The target is the RutC family protein PH0854 from Simkania, represented here by a sequence that may be a single domain of the protein. The site considered is a stretch of helical surface and the loops beside it, with a mixture of charged, polar and hydrophobic side chains.

Target sequence: MSEIQFVETNEAAQPLGHYSQAVIHNGVVYVATQLGIVPSKPIVVGSIEEQTYAALSNVQAILHAAGSDLTKVLKITIYLSDIQLWEQVNTVYMQFFKDHKPARGVIPCGTFHKGFQIAIDTIASL

The binder is a nanobody (VHH) of 114 residues, numbered sequentially along the chain and not by an antibody scheme.

Starting sequence: QVQLVESGGGLVQAGGSLRLSCAASGSTFNIYEMGWYRQAPGKQRELVAAINVFGRLEYADSVKGRFTLSRDNAKNTVYLQMNSLKPEDTAVYYCNVHKRRDYWGQGTQVTVSS

The predicted pose of the binder on its target:
């Protein structure tokens, strides 16, 4: 019996490389970094709000496929190409998390694949 | 699953107007885009208009200036106001919702007589 479980779902953006959408080990879900890619549509870099919505929607879909949900997020790390985008990101973020307050990092960094401005890493419990 | 309820089609004289509506219900979180496609007999289904969750609009060139798509976010409902209708607009109009894939309504007939 494998101690590591691998998560796959068509409900979220498909991997663009050699990785799984998430892995599960010892009751913890490790979600691969999510960009603002809308599943089953051409890759288009939208507004920062559109990117944030799509990225969080991918996280939520992957967590549901793992048997988890957003209320079980332990740590979320939000990487931004420009920290000045945070207020717009936060407006969308609050709509997804509502009353749940996971441990959170917000990290300014360089640009992402194809010019995306946000990437989201998530760790959740089962 | 997303359920779609369409209304507003019918028969109209050329130059007239119709208003289509489509309400989405069921599992409606994470809807990225809603809109309308149409299919005339013997032709492929084509985009008419789409609106995403933040209000970004896309129209087919053949309907720009004549059709207006709007969305009521609270009700997950889109409205297609069709003005200056032409016989070439005659088709079955399908509501579309994109979540992680496309969901389709049953279609509503729009017939524009000359």
């Amino acid at each position: 019996m494998s101690e590591i479980q691998f998560v796959e779902t068509n409900e979220a953006a498909q991997p663009l490389g050699h990785y799984s959408q998430a892995v599960i080990h010892n009751g913890v879900v490790y979600v691969a970094t999510q960009l603002g890619i809308v599943p089953s549509k051409p890759i288009v870099v939208g507004s920062i709000e559109e990117q944030t919505y799509a990225a969080l929607s991918n996280v939520q879909a992957i967590l549901h496929a793992a048997g988890s949900d957003l209320t079980k997020v332990l740590k979320i790390t939000i990487y931004l190409s420009d920290i000045q985008l945070w207020e717009q990101v936060n407006t969308v973020y609050m709509q997804f998390f509502k009353d749940h307050k996971p441990a959170r990092g917000v990290i300014p960094c360089g640009t992402f694949h194809k010019g995306f401005q946000i990437a989201i890493d998530t760790i959740a419990s089962l | 699953q997303v359920q779609l309820v369409e209304s507003g089609g019918g028969l109209v004289q050329a130059g007239g107007s119709l208003r289509l509506s489509c309400a989405a219900s069921g599992s409606t979180f994470n809807i990225y885009e809603m809109g309308w496609y149409r299919q005339a007999p013997g032709k492929q289904r084509e985009l008419v208009a789409a609106i995403n969750v933040f209000g970004r609009l896309e129209y087919a060139d053949s309907v720009k200036g004549r059709f207006t798509l709007s969305r009521d976010n609270a009700k997950n409902t889109v409205y297609l106001q069709m003005n200056s209708l032409k016989p070439e607009d005659t088709a079955v109009y399908y509501c579309n919702v994109h979540k992680r894939r496309d969901y389709w309504g049953q279609g509503t007939q729009v017939t524009v007589s000359s």

On the target, the helical part of the site comprises Glu49, Glu50, Tyr53, Ser57, Gln60, Ala61 and Val92. The loops contribute Asn10, Glu11, Val38, Pro39, Ser40, Lys41 and Ser47.

All structures and binding effects described here are computational predictions, not measurements. Each step mutates the best design so far, called the baseline, and is compared with it. The first baseline is the starting nanobody, which cannot be placed on the target with confidence.

## Step 1: E33Y and N52D

The binder's Glu33 in CDR1 becomes tyrosine, and its Asn52 in CDR2 becomes aspartate. Without a reliable starting pose, neither original residue has a known partner. The double variant is predicted to lose affinity for the target and is discarded. Its placement is also uncertain, so contacts offer no explanation, and the two mutations cannot be judged separately.

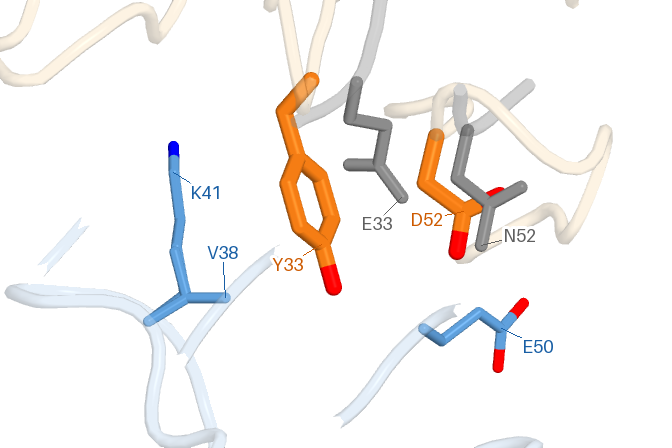
E33Y and N52D are shown near the target's Val38, Lys41 and Glu50, with old side chains in gray, new ones in orange and target residues in blue. The close-ups each come from a single predicted structure, whose polar contacts are dashed; a bond that most other predictions lack is treated as absent in the text.

## Step 2: Y32W

Tyr32 in the binder's CDR1, likewise without an assignable partner, becomes tryptophan. This mutation greatly strengthens predicted binding, and the variant becomes the baseline.

The nanobody now adopts a well-defined pose, with Trp32 resting against the target's Val38, Lys41, Glu50 and Tyr53. The broad indole ring can cover both hydrophobic side chains and the aliphatic stems of charged ones. It plausibly anchors the binder by spanning the target's loop and helix.

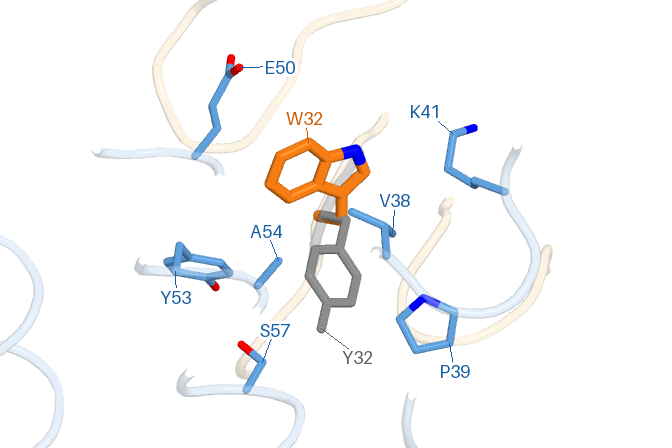
Y32W is shown with the target's Val38, Pro39, Lys41, Glu50, Tyr53, Ala54 and Ser57.

## Step 3: R101D

The binder's Arg101 in CDR3, which makes no persistent contact with the target, becomes aspartate. With R101D, predicted affinity falls sharply, and the baseline is kept. The variant has no dependable pose, a result that direct contacts do not explain. Charge reversal near a site rich in glutamates may be unfavorable, or it may alter the shape of CDR3.

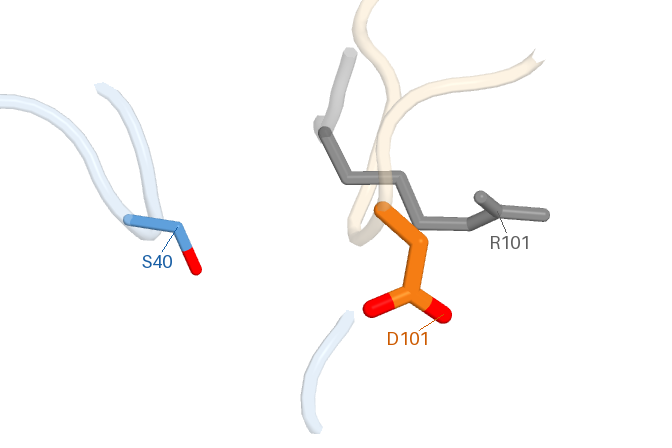
R101D is shown near the target's Ser40.

## Step 4: F29Y

Phe29 in the binder's CDR1 only grazes the target's Gln60, and mutation to tyrosine adds a single hydroxyl group. Taken alone, F29Y is expected to bind far less tightly than the baseline and is not retained. The model no longer places the nanobody reliably. So marginal a contact does not account for an effect this large, and the cause remains unclear.

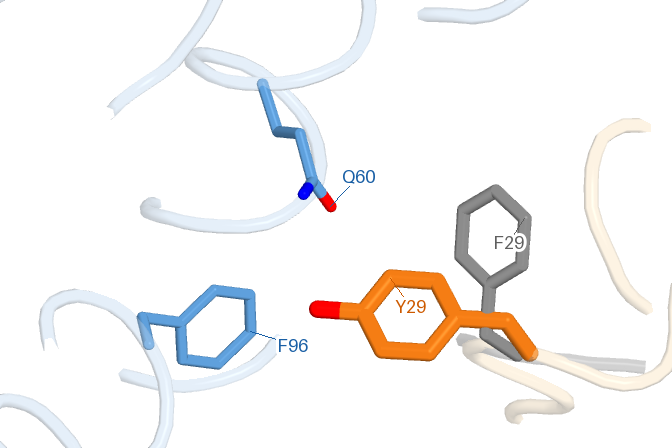
F29Y, with the variant laid onto the baseline pose, is shown beside the target's Gln60 and Phe96.

## Step 5: W32R and H98Y

The binder's Trp32, seated against the target's Val38, Lys41, Glu50 and Tyr53, becomes arginine. Its His98 in CDR3, which hydrogen-bonds to the backbone of the target's Pro39 and touches Ser40 and Lys41, becomes tyrosine. The variant is predicted to lose much of its affinity, and both mutations are dropped.

No clear pose survives. Arginine replaces a rigid ring with a flexible cation near the target's Lys41, while tyrosine needs more room than histidine. Either could disturb the fit, and this step does not distinguish them.

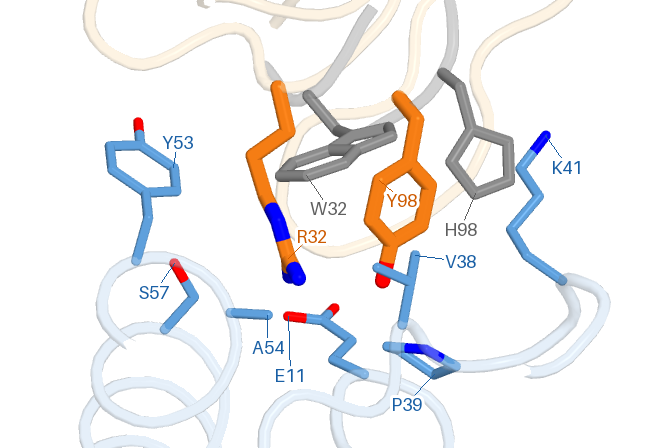
W32R and H98Y are shown with the target's Glu11, Val38, Pro39, Lys41, Tyr53, Ala54 and Ser57.

## Step 6: W32H

The binder's Trp32, which spans the same patch from the target's Val38 to Tyr53, now becomes histidine. This CDR1 mutation weakens computed binding, so tryptophan stays.

The pose remains defined. His32 still meets the target's Val38 and Tyr53 and also touches Ala54, but it loses Lys41 and Glu50. The smaller ring appears to cover only part of the patch. Size cannot be the whole explanation, however, since the original tyrosine gives no reliable pose at all.

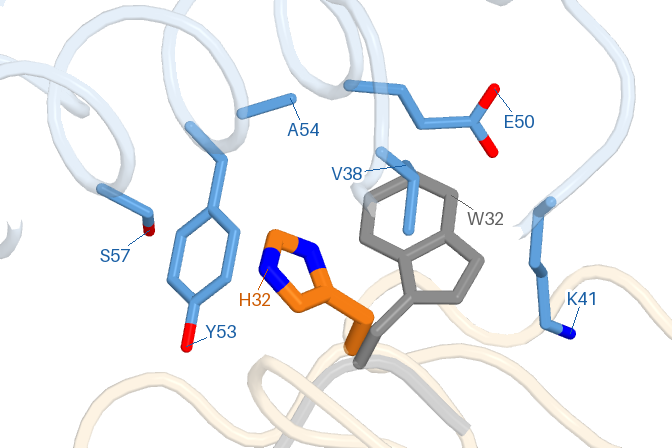
W32H is shown with the target's Val38, Lys41, Glu50, Tyr53, Ala54 and Ser57.

## Step 7: W32F and R100G

Phenylalanine replaces the binder's Trp32 at the patch around the target's Val38 and Tyr53. Glycine replaces its Arg100 in CDR3, which hydrogen-bonds to the backbone of the target's Glu11 and lies against Glu11 and Ala61. With both mutations, modelled affinity drops steeply, and the baseline is unchanged.

The variant cannot be positioned with confidence. Phenylalanine offers less surface than tryptophan, and glycine removes a side chain while probably loosening CDR3. The share due to each is unknown.

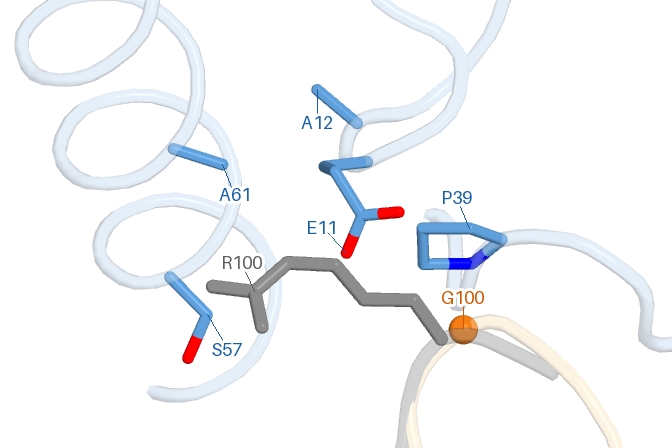
R100G, with the variant superposed on the baseline pose, is shown near the target's Glu11, Ala12, Pro39, Ser57 and Ala61.

## Step 8: W32N

Asparagine replaces the binder's Trp32, the ring contacting the target's Val38, Lys41, Glu50 and Tyr53. On its own, W32N is expected to bind much more weakly than the baseline and is set aside. The pose becomes uncertain, probably because a short polar amide cannot supply the flat, largely nonpolar surface that suits this patch.

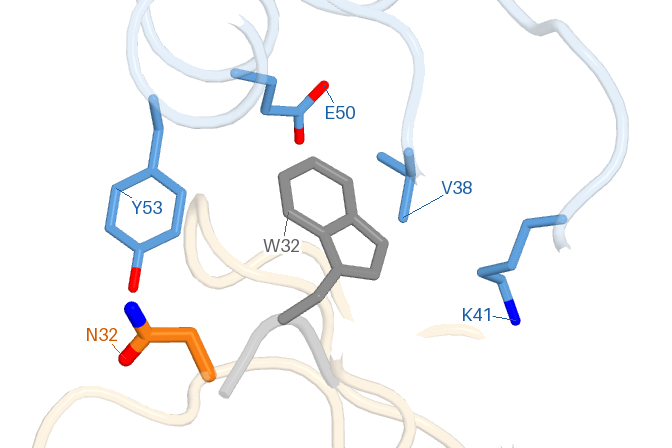
W32N, overlaid on the baseline pose, is shown with the target's Val38, Lys41, Glu50 and Tyr53.

## Step 9: F54I and R56S

In the binder's CDR2, Phe54 becomes isoleucine and Arg56 becomes serine. Phe54 lies against the target's Glu49, Glu50, Tyr53 and Val92, and Arg56 forms a salt bridge with Glu50. The variant is predicted to suffer a large loss of affinity and is not carried forward.

It has no settled pose. Isoleucine is hydrophobic but lacks a flat ring, and serine is too short and uncharged to replace the salt bridge. Both losses may contribute.

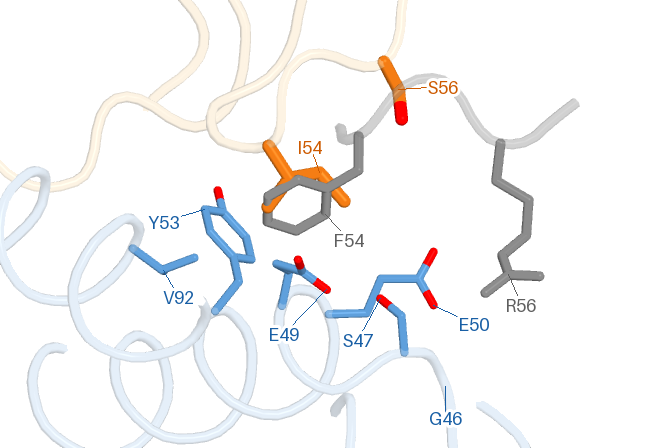
F54I and R56S are shown with the target's Gly46, Ser47, Glu49, Glu50, Tyr53 and Val92.

## Step 10: N52L

The binder's Asn52, which hydrogen-bonds to the target's Glu50, becomes leucine. This CDR2 mutation greatly weakens predicted binding, and asparagine is retained.

The nanobody's placement is no longer dependable. Leucine is similar in size but cannot donate a side-chain hydrogen bond, so it probably leaves a nonpolar group against the carboxylate. The aspartate of step 1 is also a poor donor, although it is tested with a second mutation and on a different baseline.

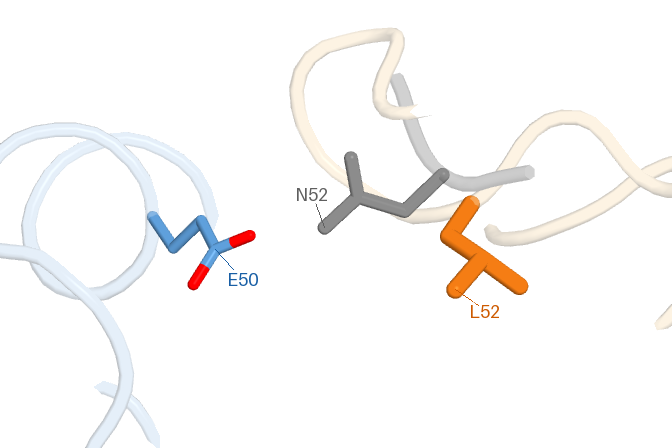
N52L is shown beside the target's Glu50.

## Step 11: F54V

Valine replaces the binder's Phe54, whose ring covers the target's Glu49, Glu50, Tyr53 and Val92. With F54V, expected affinity falls a long way, and the baseline stands. No reliable pose is found. This single mutation isolates position 54 and suggests that hydrophobicity is not enough there: a short, branched side chain probably cannot reach across the helical surface as the ring does.

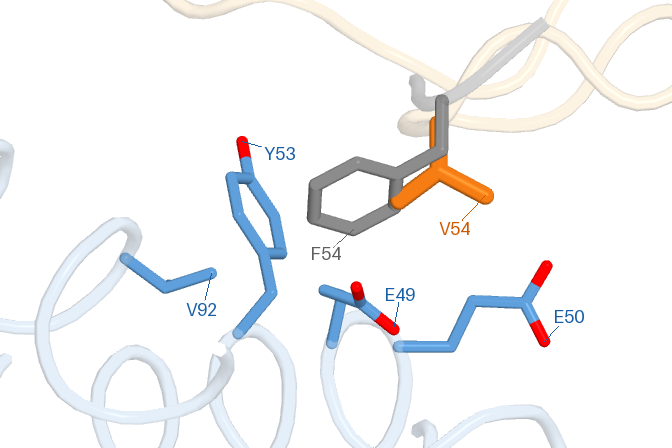
F54V, laid onto the baseline pose, is shown with the target's Glu49, Glu50, Tyr53 and Val92.

## Step 12: N30K

Asn30 in the binder's CDR1, which hydrogen-bonds to the target's Gln60, becomes lysine. Taken alone, N30K is predicted to bind less tightly than the baseline and is not adopted.

The pose holds, but Lys30 leans against the target's Tyr53 and the bond to Gln60 disappears. The binder's Phe29 now rests on Gln60. The lysine finds no acidic partner, and the added packing apparently fails to repay the lost hydrogen bond.

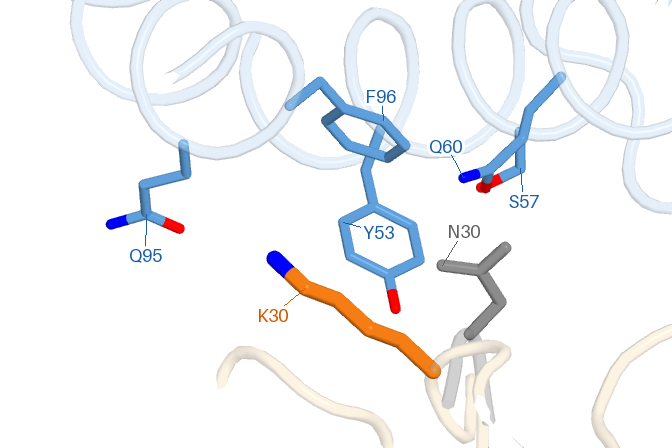
N30K is shown with the target's Tyr53, Ser57, Gln60, Gln95 and Phe96.

## Step 13: V53L and F54T

In the binder's CDR2, Val53 becomes leucine and Phe54 becomes threonine. Val53 touches the target's Tyr53, while Phe54 contacts that tyrosine together with Glu49, Glu50 and Val92. The variant is computed to lose a great deal of affinity and is discarded.

Its pose is undefined. Threonine resembles valine in shape, so step 11 suggests that removing the ring could suffice to explain the result. The effect of V53L itself remains unresolved.

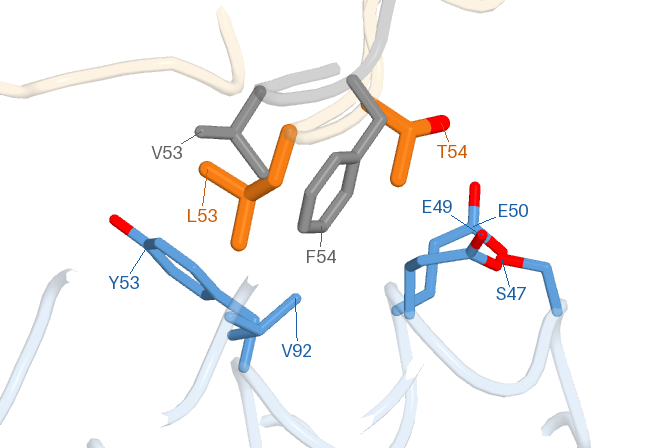
V53L and F54T, superposed on the baseline pose, are shown with the target's Ser47, Glu49, Glu50, Tyr53 and Val92.

## Step 14: R100Y

Tyrosine replaces the binder's Arg100, which contacts the target's Glu11 and Ala61 and hydrogen-bonds to the Glu11 backbone. This CDR3 mutation greatly strengthens modelled binding, and the variant, carrying Y32W and R100Y, becomes the baseline.

Tyr100 lies against the target's Glu11 and Pro39, and its own backbone hydrogen-bonds to Ser40. The binder's Asn30 also gains packing and a hydrogen bond with the target's Ser57. Aromatic rings stack well on proline, and this contact may seat CDR3 more firmly and help CDR1 settle against the helix. The arginine forms no salt bridge with Glu11, so its charge may contribute little.

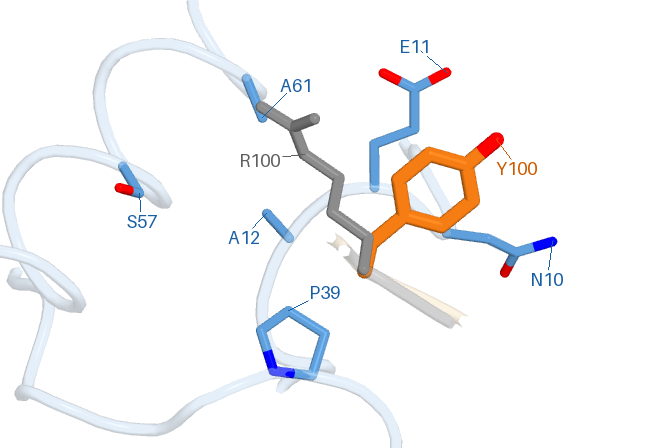
R100Y is shown with the target's Asn10, Glu11, Ala12, Pro39, Ser57 and Ala61.

## Step 15: H98Y

The binder's His98 again becomes tyrosine, now as a single mutation. Histidine hydrogen-bonds to the backbone of the target's Pro39 and touches Ser40 and Lys41. With H98Y, predicted affinity falls, so the baseline keeps His98.

Tyr98 preserves the Pro39 bond and the Lys41 contact but trades Ser40 for Val38. Elsewhere, the binder's Trp32 loses the target's Lys41, and Tyr100 loses its backbone bond to Ser40. A new contact between the binder's Phe29 and the target's Phe96 does not appear to compensate. The larger ring probably displaces neighboring interactions along the loop.

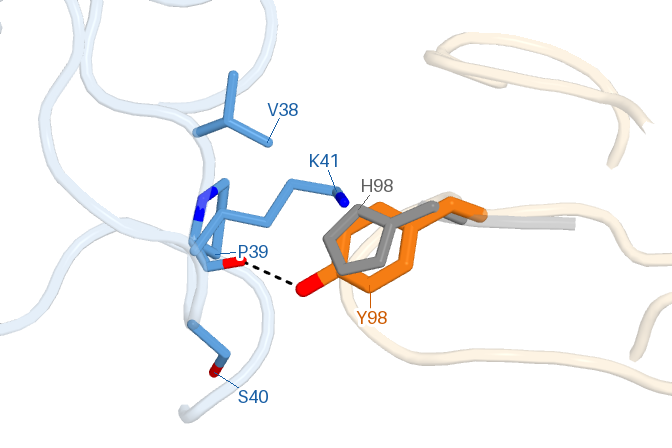
H98Y is shown with the target's Val38, Pro39, Ser40 and Lys41.

## Step 16: F29D and N30R

In the binder's CDR1, Phe29 becomes aspartate and Asn30 becomes arginine. In the current baseline, Phe29 rests on the target's Gln60 and His64, while Asn30 lies against Ser57 and hydrogen-bonds to Ser57 and Gln60. Taken together, the mutations are expected to give tighter binding than the baseline, and both are kept.

Asp29 has no lasting contact with the target. Arg30 gives up the asparagine's hydrogen bonds, but it runs along the target's Ser57, Gln60 and Ala61 and forms a salt bridge with Glu11. The lysine of step 12 makes no such bridge, perhaps because of its shorter reach or because Arg100 still occupies that region. The bridge is a plausible source of the gain, although neither mutation is tested alone.

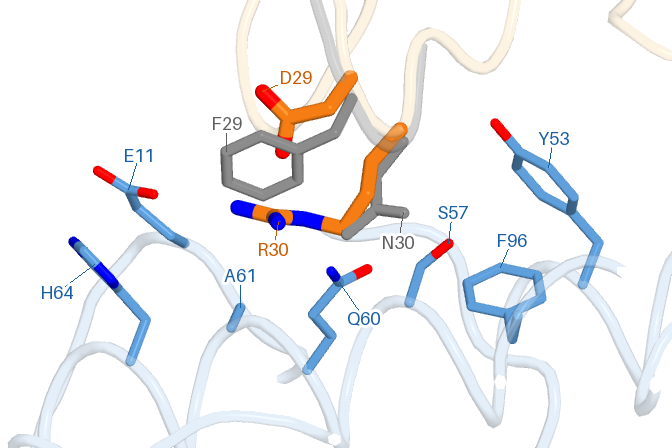
F29D and N30R are shown with the target's Glu11, Tyr53, Ser57, Gln60, Ala61, His64 and Phe96.

## Final design and site preferences

The best design overall is the variant from step 16, which carries F29D, N30R, Y32W and R100Y. It is predicted to bind far more tightly than the starting nanobody, and its interface is modelled with confidence.

Final sequence: QVQLVESGGGLVQAGGSLRLSCAASGSTDRIWEMGWYRQAPGKQRELVAAINVFGRLEYADSVKGRFTLSRDNAKNTVYLQMNSLKPEDTAVYYCNVHKYRDYWGQGTQVTVSS

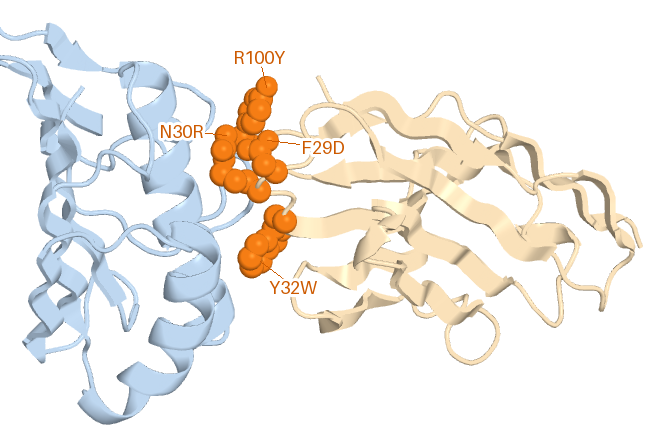
The final complex is shown with the target in pale blue, the binder in pale orange and the side chains that differ from the start as orange spheres.

The predictions favor aromatic side chains at three binder positions. Tryptophan at 32 spans the target's Val38, Lys41, Glu50 and Tyr53, phenylalanine at 54 covers the helical surface from Glu49 to Val92, and tyrosine at 100 meets Glu11 and Pro39. At position 98, the compact histidine is preferred to tyrosine against the target's Pro39–Lys41 loop.

Around these rings, the models favor polar groups with specific partners. The binder's Asn52 and Arg56 engage the target's Glu50, Glu33 pairs with Lys41, and Arg30, introduced together with Asp29, pairs with Glu11. The target's Tyr53 also receives packing from the binder's Val53 and a hydrogen bond from the backbone of Ile31.

The predictions disfavor smaller side chains at binder positions 32 and 54, a nonpolar residue at 52, and a lysine at 30 that lacks an acidic partner. They also disfavor tyrosine at 29 and aspartate at 101, so even positions with little direct contact cannot be assumed free to change.